Substitutions in an antibody Fv designed against sulfur carrier protein

The surface that this antibody Fv covers on sulfur carrier protein has a largely nonpolar sheet at its centre, loops and a short helix along one edge, and the C-terminal tail running off another. Many side chains here are small, which leaves the target's backbone within reach. Every structure and outcome below is computed from predictions of the binding interface, and none is measured.

The target sequence is: MTQHVVYVNGEARPLREETVAELLQSIGLPPEKPGIAVAVNAEIVPREAWRTHRLNPNDRVEIVQAVAGG

The starting design is: VH: QVQLVQSGAEVKKPGASVKVSCKASGYTSKIYIMNWMRQAPGQGLEWMGWIINGADETTYADKFQGRVTFTLDTSISTAYMELSRLRSDDTAVYYCARIENIQGFTIFDKWGQGTLVTVSS VL: DVVMTQSPLSLPVTLGQPASISCRSSQSLEYRKGYFYLHWYLQKPGQSPQLLIYLASNRAWGVPDRFSGSGSGTDFTLKISRVEAEDVGVYYCMQGFYEPLTFGQGTKLEIK

In silico complex, binder last:
């Protein structure tokens, strides 16, 4: 099968078989950290859905944090 | 053109409450984290907290915990800040600022024009 | 809370001359290697703050190149190579790394 990608804040990265929660973990953002917002294809994915929302090829993921630390 | 437009100036007596609105327009992203700041006359800027859309999460600076409430009405792209049990040292200009995603980092690029709240007897 | 200390607090400058503002934080603002969550804002008279510099050294959109930021860790500097009349206002540094988010006291730049 063809190597697929997702776009995270505009940058392409290889798609793995992953949920939103797993994507966050892979980029160093613990999914339990407060103050993180996620949209996929311009639709908000609420925190309670992160563990079950699987990413598809060419998904555009937008991730915003309220503060950098903490 | 992205814009944050706040409600007009308010004059209140001690013990009352005030509710300031902040309407966003021109944004393409549905994610929003709205921060609130205030600036007392002749003083510097003070952060009050944030509210995040889609997660039903808020944080209030300790100083305001128990007196401030942030809400959102996403149907009209408007955030609200309500401050209760007002006292004279709450006289300030109140600002909203929406998180922007710049180069993958979250930054306060655009601020509302400010809302003067005057608390006097 | 992270204390942000600016100097000077008052900065009278002759038109066309350089200006420099210092900001020191009580804790390191390093987010990742080489990234510092220190931002500079200008509040012109009667206006809301506007972003000048983000992440210590990056100019915001539309900011003239006479503005530059530098520094690392706890010590940061904003420079204006040639001050113009439109640069009058109060300059604030802000840290966005620790809650509560905190601002410096402000540096009032005036033309003398």
């Amino acid at each position: 099968m063809t190597q697929h990608v997702v776009y995270v804040n505009g940058e392409a990265r290889p798609l793995r078989e992953e949920t939103v929660a797993e994507l966050l973990q892979s980029i160093g953002l613990p999914p339990e950290k407060p103050g993180i917002a996620v949209a996929v294809n311009a639709e908000i994915v609420p925190r309670e859905a992160w563990r079950t929302h699987r990413l598809n090829p060419n998904d555009r993921v937008e991730i915003v944090q309220a503060v950098a630390g903490g | 053109q992205v814009q944050l437009v706040q409600s007009g100036a308010e004059v209140k007596k001690p013990g009352a409450s005030v509710k300031v609105s902040c309407k966003a327009s021109g944004y393409t992203s549905k994610i929003y984290i709205m921060n609130w700041m205030r600036q007392a006359p002749g003083q510097g800027l003070e952060w009050m907290g944030w509210i995040i859309n889609g997660a039903d999460e808020t944080t209030y600076a300790d100083k305001f915990q128990g007196r401030v409430t942030f809400t959102l009405d996403t149907s009209i792209s408007t955030a609200y800040m309500e401050l209760s049990r007002l006292r004279s040292d709450d006289t300030a200009v109140y600002y909203c600022a929406r998180i922007e995603n710049i180069q993958g980092f979250t930054i306060f690029d655009k601020w509302g024009q400010g809302t003067l709240v005057t608390v006097s007897s | 809370d992270v204390v942000m200390t600016q100097s000077p607090l008052s900065l009278p400058v002759t038109l066309g001359q350089p200006a420099s503002i210092s900001c020191r934080s009580s804790q390191s603002l390093e987010y990742r290697k080489g990234y510092f969550y220190l931002h500079w804002y200008l509040q012109k008279p009667g206006q809301s703050p506007q972003l000048l510099i983000y992440l210590a050294s990056n100019r915001a959109w539309g900011v003239p190149d006479r503005f530059s930021g530098s520094g690392s860790g706890t010590d940061f500097t904003l420079k204006i190579s040639r001050v113009e009349a439109e640069d009058v206002g109060v300059y604030y540094c802000m840290q966005g790394f620790y809650e509560p988010l905190t601002f410096g006291q402000g540096t009032k730049l005036e033309i003398k």

HC and LC mark residues of the binder's heavy and light chains, numbered sequentially along each chain and not by an antibody scheme. At the start, HC I31 lies on the sheet among target A37, V38, A39, E62 and V64, and HC E57 forms a salt bridge with target R47. The light chain holds the tail from target V67 to G69. Each trial alters the running best, initially the starting design, and is compared with it.

Trial 1 combines HC G54L + LC G96Y + LC L101I. The modelled interaction loses strength against the running best. HC L54 settles on target I44, which the glycine only grazed, while LC Y96 keeps the backbone hydrogen bond to target A68 and LC I101 stays on target V67. Elsewhere, HC K30 loses its salt bridge to target E43, HC I52 leaves target I36, and HC N101 loses its hydrogen bond to target N9. The added bulk may disturb the fit, but no single substitution can be blamed.

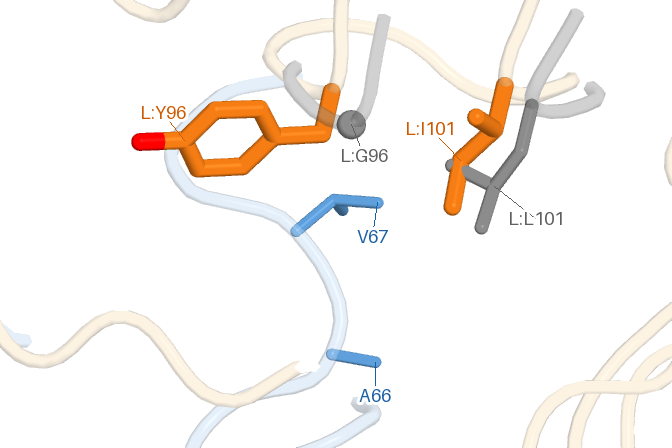
LC G96Y and LC L101I beside target A66 and V67, with old side chains in gray, new ones in orange and target residues in blue. Dashes in these pictures mark polar contacts in a single prediction; the text counts only contacts that most of the models share.

Trial 2 makes LC F97V. Versus the running best, this variant is predicted to be about as good a binder. Valine gives up the ring's contact with target A68 and G69 but keeps the backbone hydrogen bond to G69. LC Y31 now touches target G69 and bonds to the backbone of target A68, perhaps making up the difference. The starting design stays.

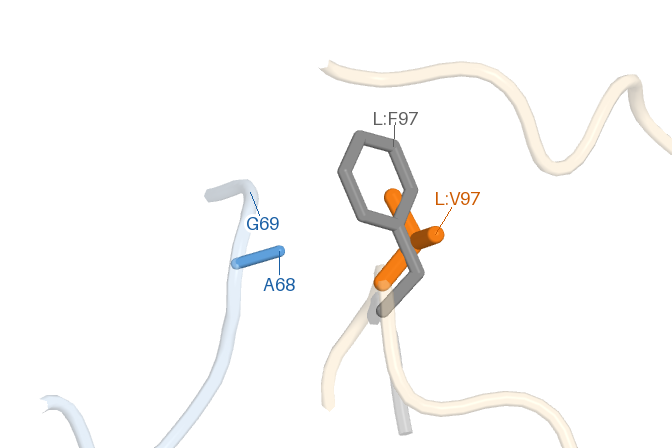
LC F97V with target A68 and G69.

For trial 3, let's talk about HC K30P. It is predicted to help binding. The lysine paired with target E43 and leaned on target I44, whereas proline nestles against target A39, A42 and I44. Nearby, HC N101 gains contact with target V64 and HC I52 loses some with the sheet. A compact nonpolar ring seems to suit this patch better than a flexible, charged side chain, even at the cost of a salt bridge. HC K30P is carried forward.

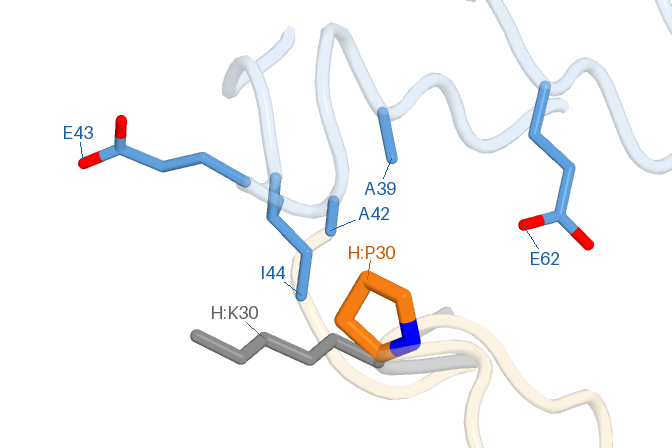
HC K30P with target A39, A42, E43 and I44.

Trial 4 brings HC T106S, and computed binding to the target rises. In the running best, threonine simply rests against target Q65. Serine keeps that contact and hydrogen-bonds to the Q65 backbone, as threonine did in the starting design. HC I99 also takes over from HC N101 on target V64. Dropping the methyl group may let the hydroxyl find a better position. The serine is kept.

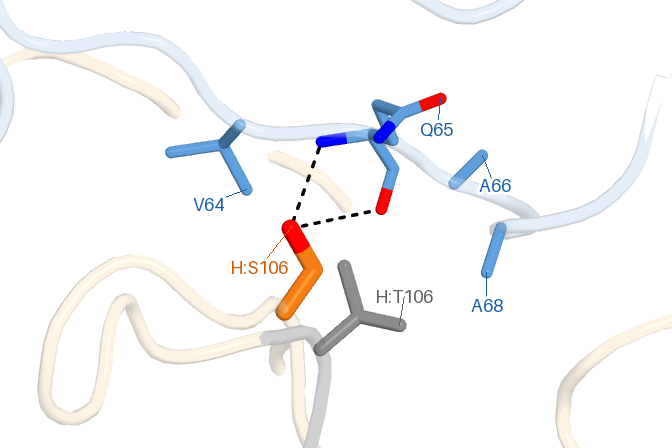
HC T106S with target V64, Q65 and A66.

Trial 5 tests LC Y31W. Should the binder carry it, its affinity is expected to hold steady. Tyrosine lay against target A68, which the larger tryptophan only brushes. HC I31 gains contact with target I44 while HC I99 loses target V64. A bigger ring apparently has little to offer beside the tail, and the tyrosine stays.

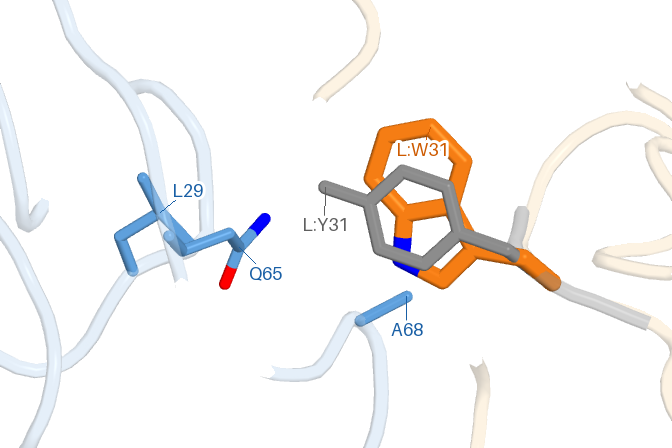
LC Y31W with target L29, Q65 and A68.

Trial 6 makes LC G96Q. The modelled interaction keeps roughly the strength of the running best. The backbone hydrogen bond to target A68 survives, and glutamine adds a side-chain bond to the backbone of target A66. A new hydrogen bond has to repay the cost of shedding water and immobilising a side chain, and this one may just break even. The substitution is not adopted here.

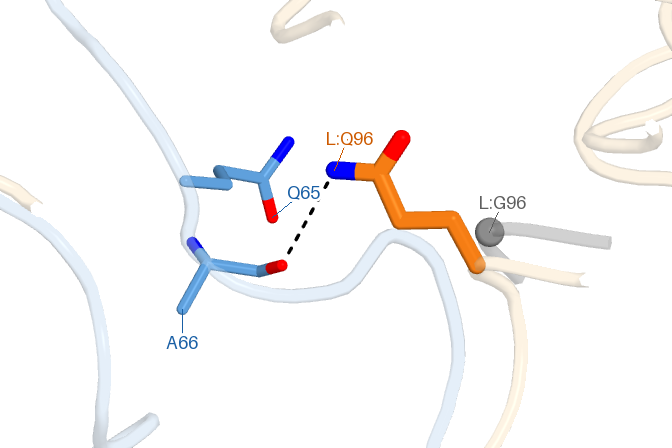
LC G96Q with target Q65 and A66.

Trial 7 introduces HC I52N. Versus the running best, the variant is predicted to be the stronger binder. Isoleucine lay over target G35 and A37, while asparagine hydrogen-bonds to the backbone of target I36 between them. HC P30 also picks up contact with target E43. Although the target's side chains here are nonpolar, its accessible backbone appears to prefer a polar partner. HC N52 joins the running best.

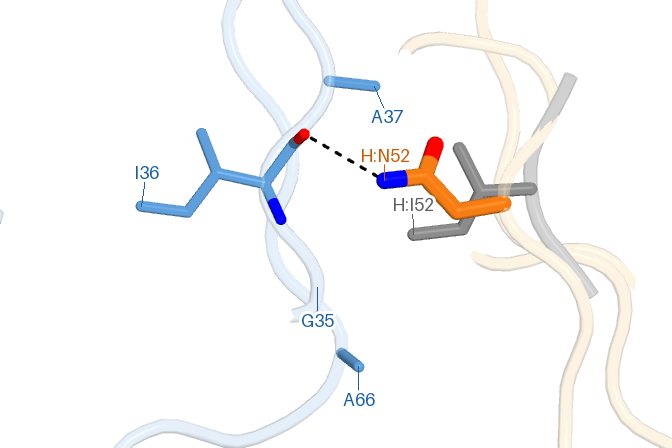
HC I52N with target G35, I36 and A37.

Trial 8 turns to HC N52A. It hurts predicted binding badly. Alanine cannot make the side-chain bond to target I36 and finds no lasting contact in its place, and HC P30 slips off target E43. This suggests that asparagine contributes through its amide group, and that merely being smaller than isoleucine is not enough. The asparagine stays.

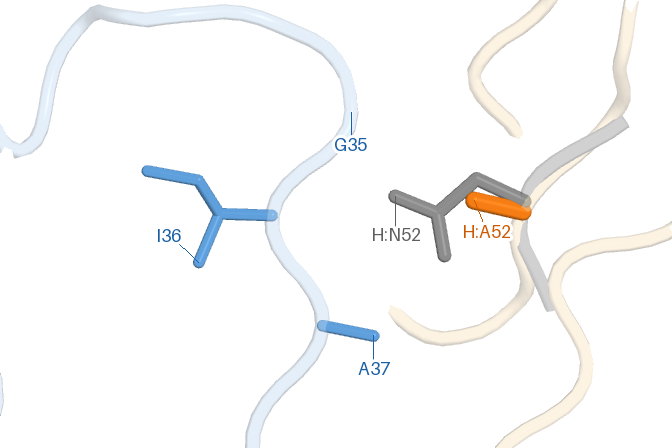
HC N52A with target G35, I36 and A37.

Trial 9 repeats LC G96Q, now with HC N52 present, and computed binding stays about level. Glutamine again reaches the backbone of target A66 while preserving glycine's bond to target A68, and HC I31 gains contact with target I44. The extra hydrogen bond still brings no clear benefit, so the running best is unchanged.

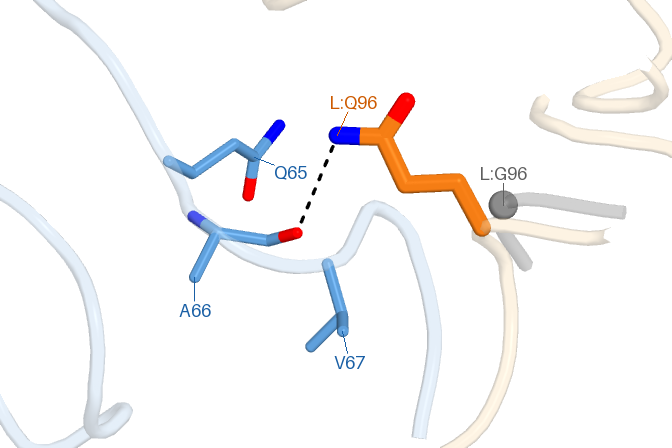
LC G96Q with target Q65, A66 and V67.

Trial 10 groups LC G96Q + LC F97L + LC E99A. Should the binder carry all three, its affinity is expected to rise. LC Q96 adds its bond to the backbone of target A66. LC L97 keeps the contact with target A68 and the backbone bond to target G69, while LC A99 only skims target V67, where glutamate had rested. Elsewhere, HC W50 meets target V67, LC Y31 meets target G69, and HC G54 forms a backbone hydrogen bond with target R47. Since LC G96Q alone was neutral, the gain presumably involves the other substitutions or their combination. All three are carried forward.

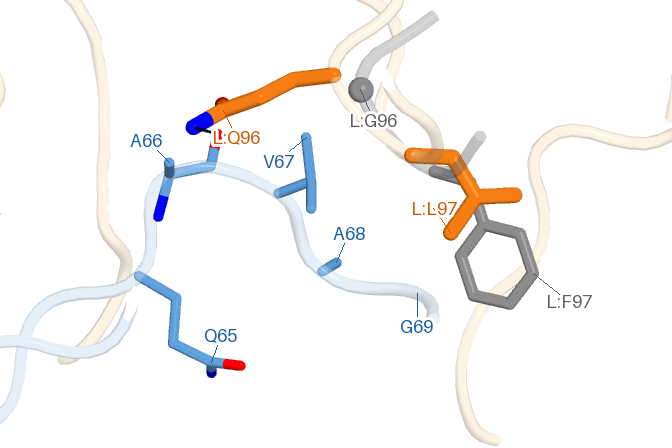
LC F97L and LC G96Q along target Q65 to G69.

Trial 11 makes HC N52I. The modelled interaction loses strength against the running best. Isoleucine returns to target G35 and A37 at the expense of the bond to target I36. HC G54 and HC A55 also let go of target R47, so asparagine may help position the rest of its loop. It is retained.

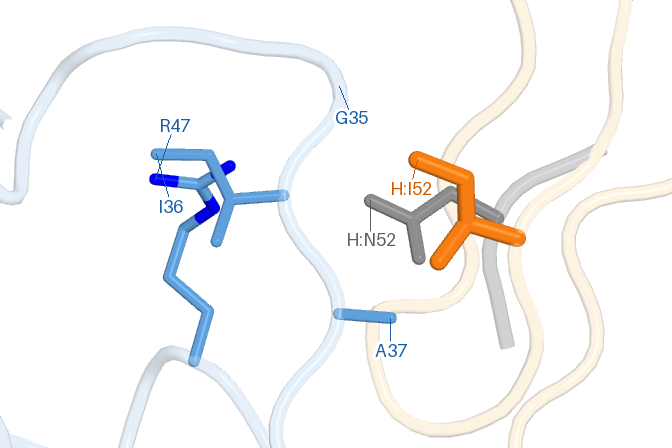
HC N52I with target G35, I36, A37 and R47.

Trial 12 tests HC F108I. Versus the running best, this variant is predicted to bind more strongly. Phenylalanine only grazed target A66, and isoleucine has no consistent contact with the target, so the contacts do not explain the gain. HC I108 is carried forward.

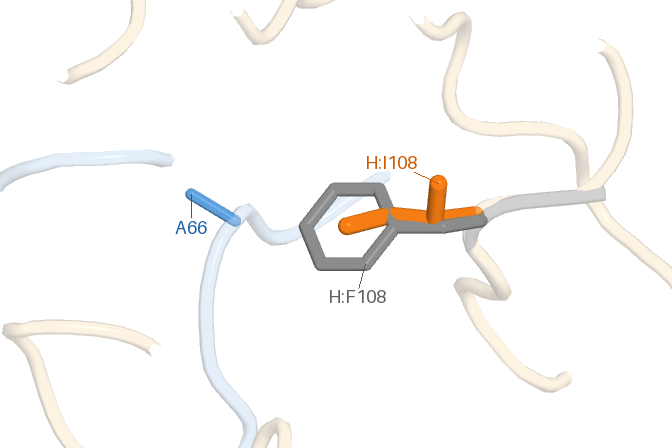
HC F108I with target A66.

For trial 13, consider HC Y32F + HC N52I + LC Y31E. Together they hurt predicted binding. In the running best, HC Y32 now lies across target A37, A39, I44, E62 and V64, much the same patch that HC I31 covered at the start. Phenylalanine fails to hold that place, and HC I31 moves onto target A37 and V38. HC I52 again forfeits the bond to target I36, while LC E31 keeps contact with target A68 but loses G69. HC N52I is unfavorable alone, so the cost of the other two cannot be separated. None is kept.

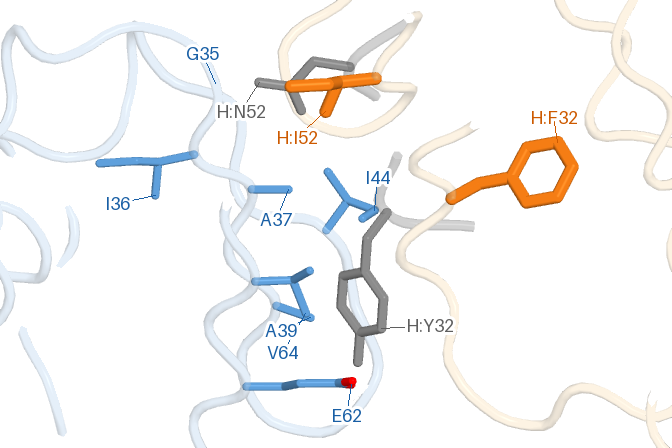
HC Y32F and HC N52I with target I36, A37, A39, I44, E62 and V64.

Trial 14 brings HC P30T, and computed binding drops. Threonine stays on target I44 but exchanges proline's close fit against target A42 for a hydrogen bond to its backbone. As with lysine, a polar interaction here seems worth less than proline's nonpolar surface, or perhaps the rigidity it gives the loop. Proline remains.

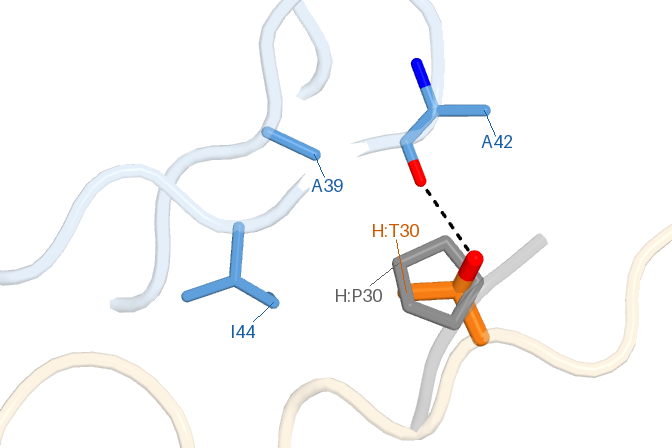
HC P30T with target A39, A42 and I44.

Trial 15 combines HC A55D + LC E30L + LC Y98Q. With these in the binder, affinity is expected to hold steady. HC D55 turns a simple contact with target R47 into a salt bridge. LC position 30 has no stable target contact before or after, LC position 98 remains on the fringe of the tail, and LC L97 loses contact with target A68. The salt bridge may be worth little, or its benefit may be cancelled by the other changes. The set is left behind.

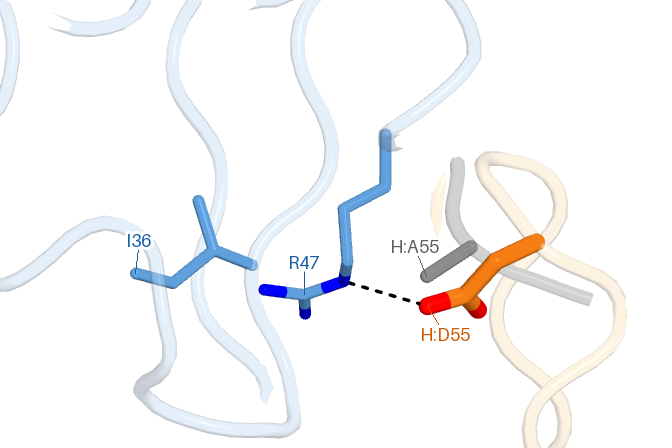
HC A55D with target I36 and R47.

Trial 16 makes LC Y37N. The modelled interaction keeps about the strength of the running best. Asparagine hardly reaches target A68, where tyrosine sat, and LC Y31 loses target G69. As with LC F97V and LC Y31W, thinning the side-chain contact with the tail seems to cost little. The tyrosine stays.

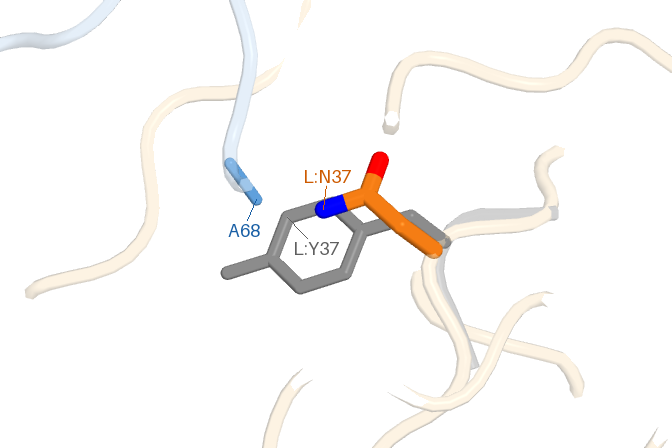
LC Y37N with target A68.

Trial 17 revisits HC N52I, this time as a lone substitution with HC I108 in place. Versus the running best, the variant is predicted to be a much weaker binder. Contact with target G35 and A37 again replaces the bond to target I36. HC Y32 also comes away from target A37, A39 and I44, and new contacts from HC S29, HC P30 and HC I31 evidently do not compensate. That disturbance of the neighbouring loop may explain why the penalty exceeds that of trial 11. Asparagine is retained.

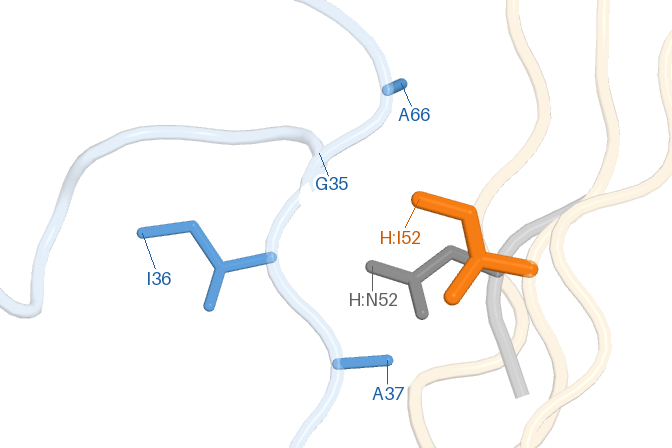
HC N52I with target G35, I36, A37 and A66.

For trial 18, let's talk about HC T28W + HC P30F + HC S106H. The combination hurts predicted binding severely. HC W28 loses threonine's faint touch on target A42, and HC F30 only brushes A42 and abandons target I44. HC H106 stays on target V64 but bonds to the backbone of target I63 instead of Q65. HC I99 loses target V64, and HC N101 loses target N9. All three side chains are larger, so crowding is plausible, though their individual effects are unknown. None is carried forward.

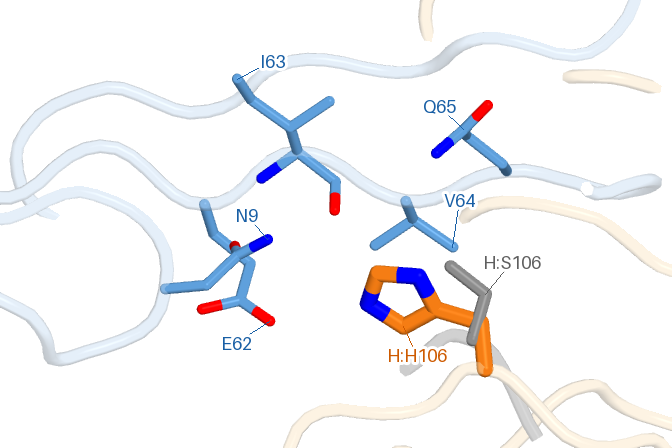
HC S106H with target N9, I63, V64 and Q65.

The best design overall is the one from trial 12, carrying HC K30P + HC I52N + HC T106S + HC F108I + LC G96Q + LC F97L + LC E99A. It is predicted to bind far better than the starting design, and its interface is modelled with confidence.

Its sequence is: VH: QVQLVQSGAEVKKPGASVKVSCKASGYTSPIYIMNWMRQAPGQGLEWMGWINNGADETTYADKFQGRVTFTLDTSISTAYMELSRLRSDDTAVYYCARIENIQGFSIIDKWGQGTLVTVSS VL: DVVMTQSPLSLPVTLGQPASISCRSSQSLEYRKGYFYLHWYLQKPGQSPQLLIYLASNRAWGVPDRFSGSGSGTDFTLKISRVEAEDVGVYYCMQQLYAPLTFGQGTKLEIK

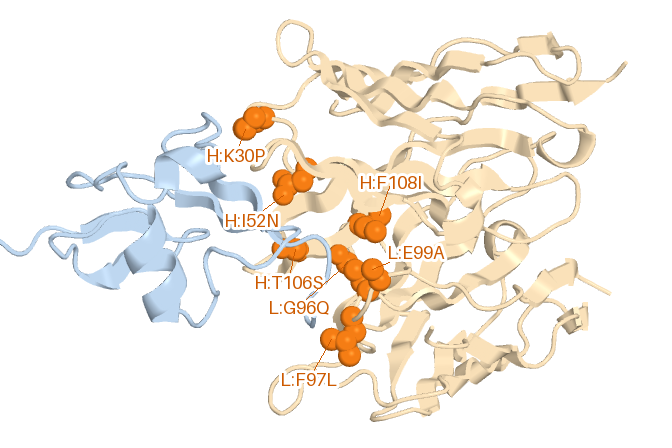
The whole final complex, with the target in pale blue, the binder in pale orange and side chains that differ from the start as orange spheres.

Against this target, the predictions favor close nonpolar contact with the sheet together with hydrogen bonds to exposed backbone. The best-supported choice is asparagine at HC 52, bonding to target I36. Proline at HC 30 suits target A42 and I44, and a small hydroxyl-bearing serine at HC 106 suits the backbone of target Q65. Around them, HC Y32, HC I33 and HC I99 cover the sheet near target V64, and HC E57 pairs with target R47, although none of these was varied alone. Isoleucine is favored over phenylalanine at HC 108 for reasons the contacts do not reveal.

Along the tail, the favored design holds the backbone of target A66, A68 and G69, with LC Q96, LC L97 and LC A99 supported as a set, and individual aromatic contacts there appear dispensable. The predictions argue against isoleucine or alanine at HC 52, lysine or threonine at HC 30, and enlarging HC 28, 30 and 106 together. They also caution against trading a snug fit for an extra hydrogen bond or salt bridge, since neither guarantees stronger predicted binding.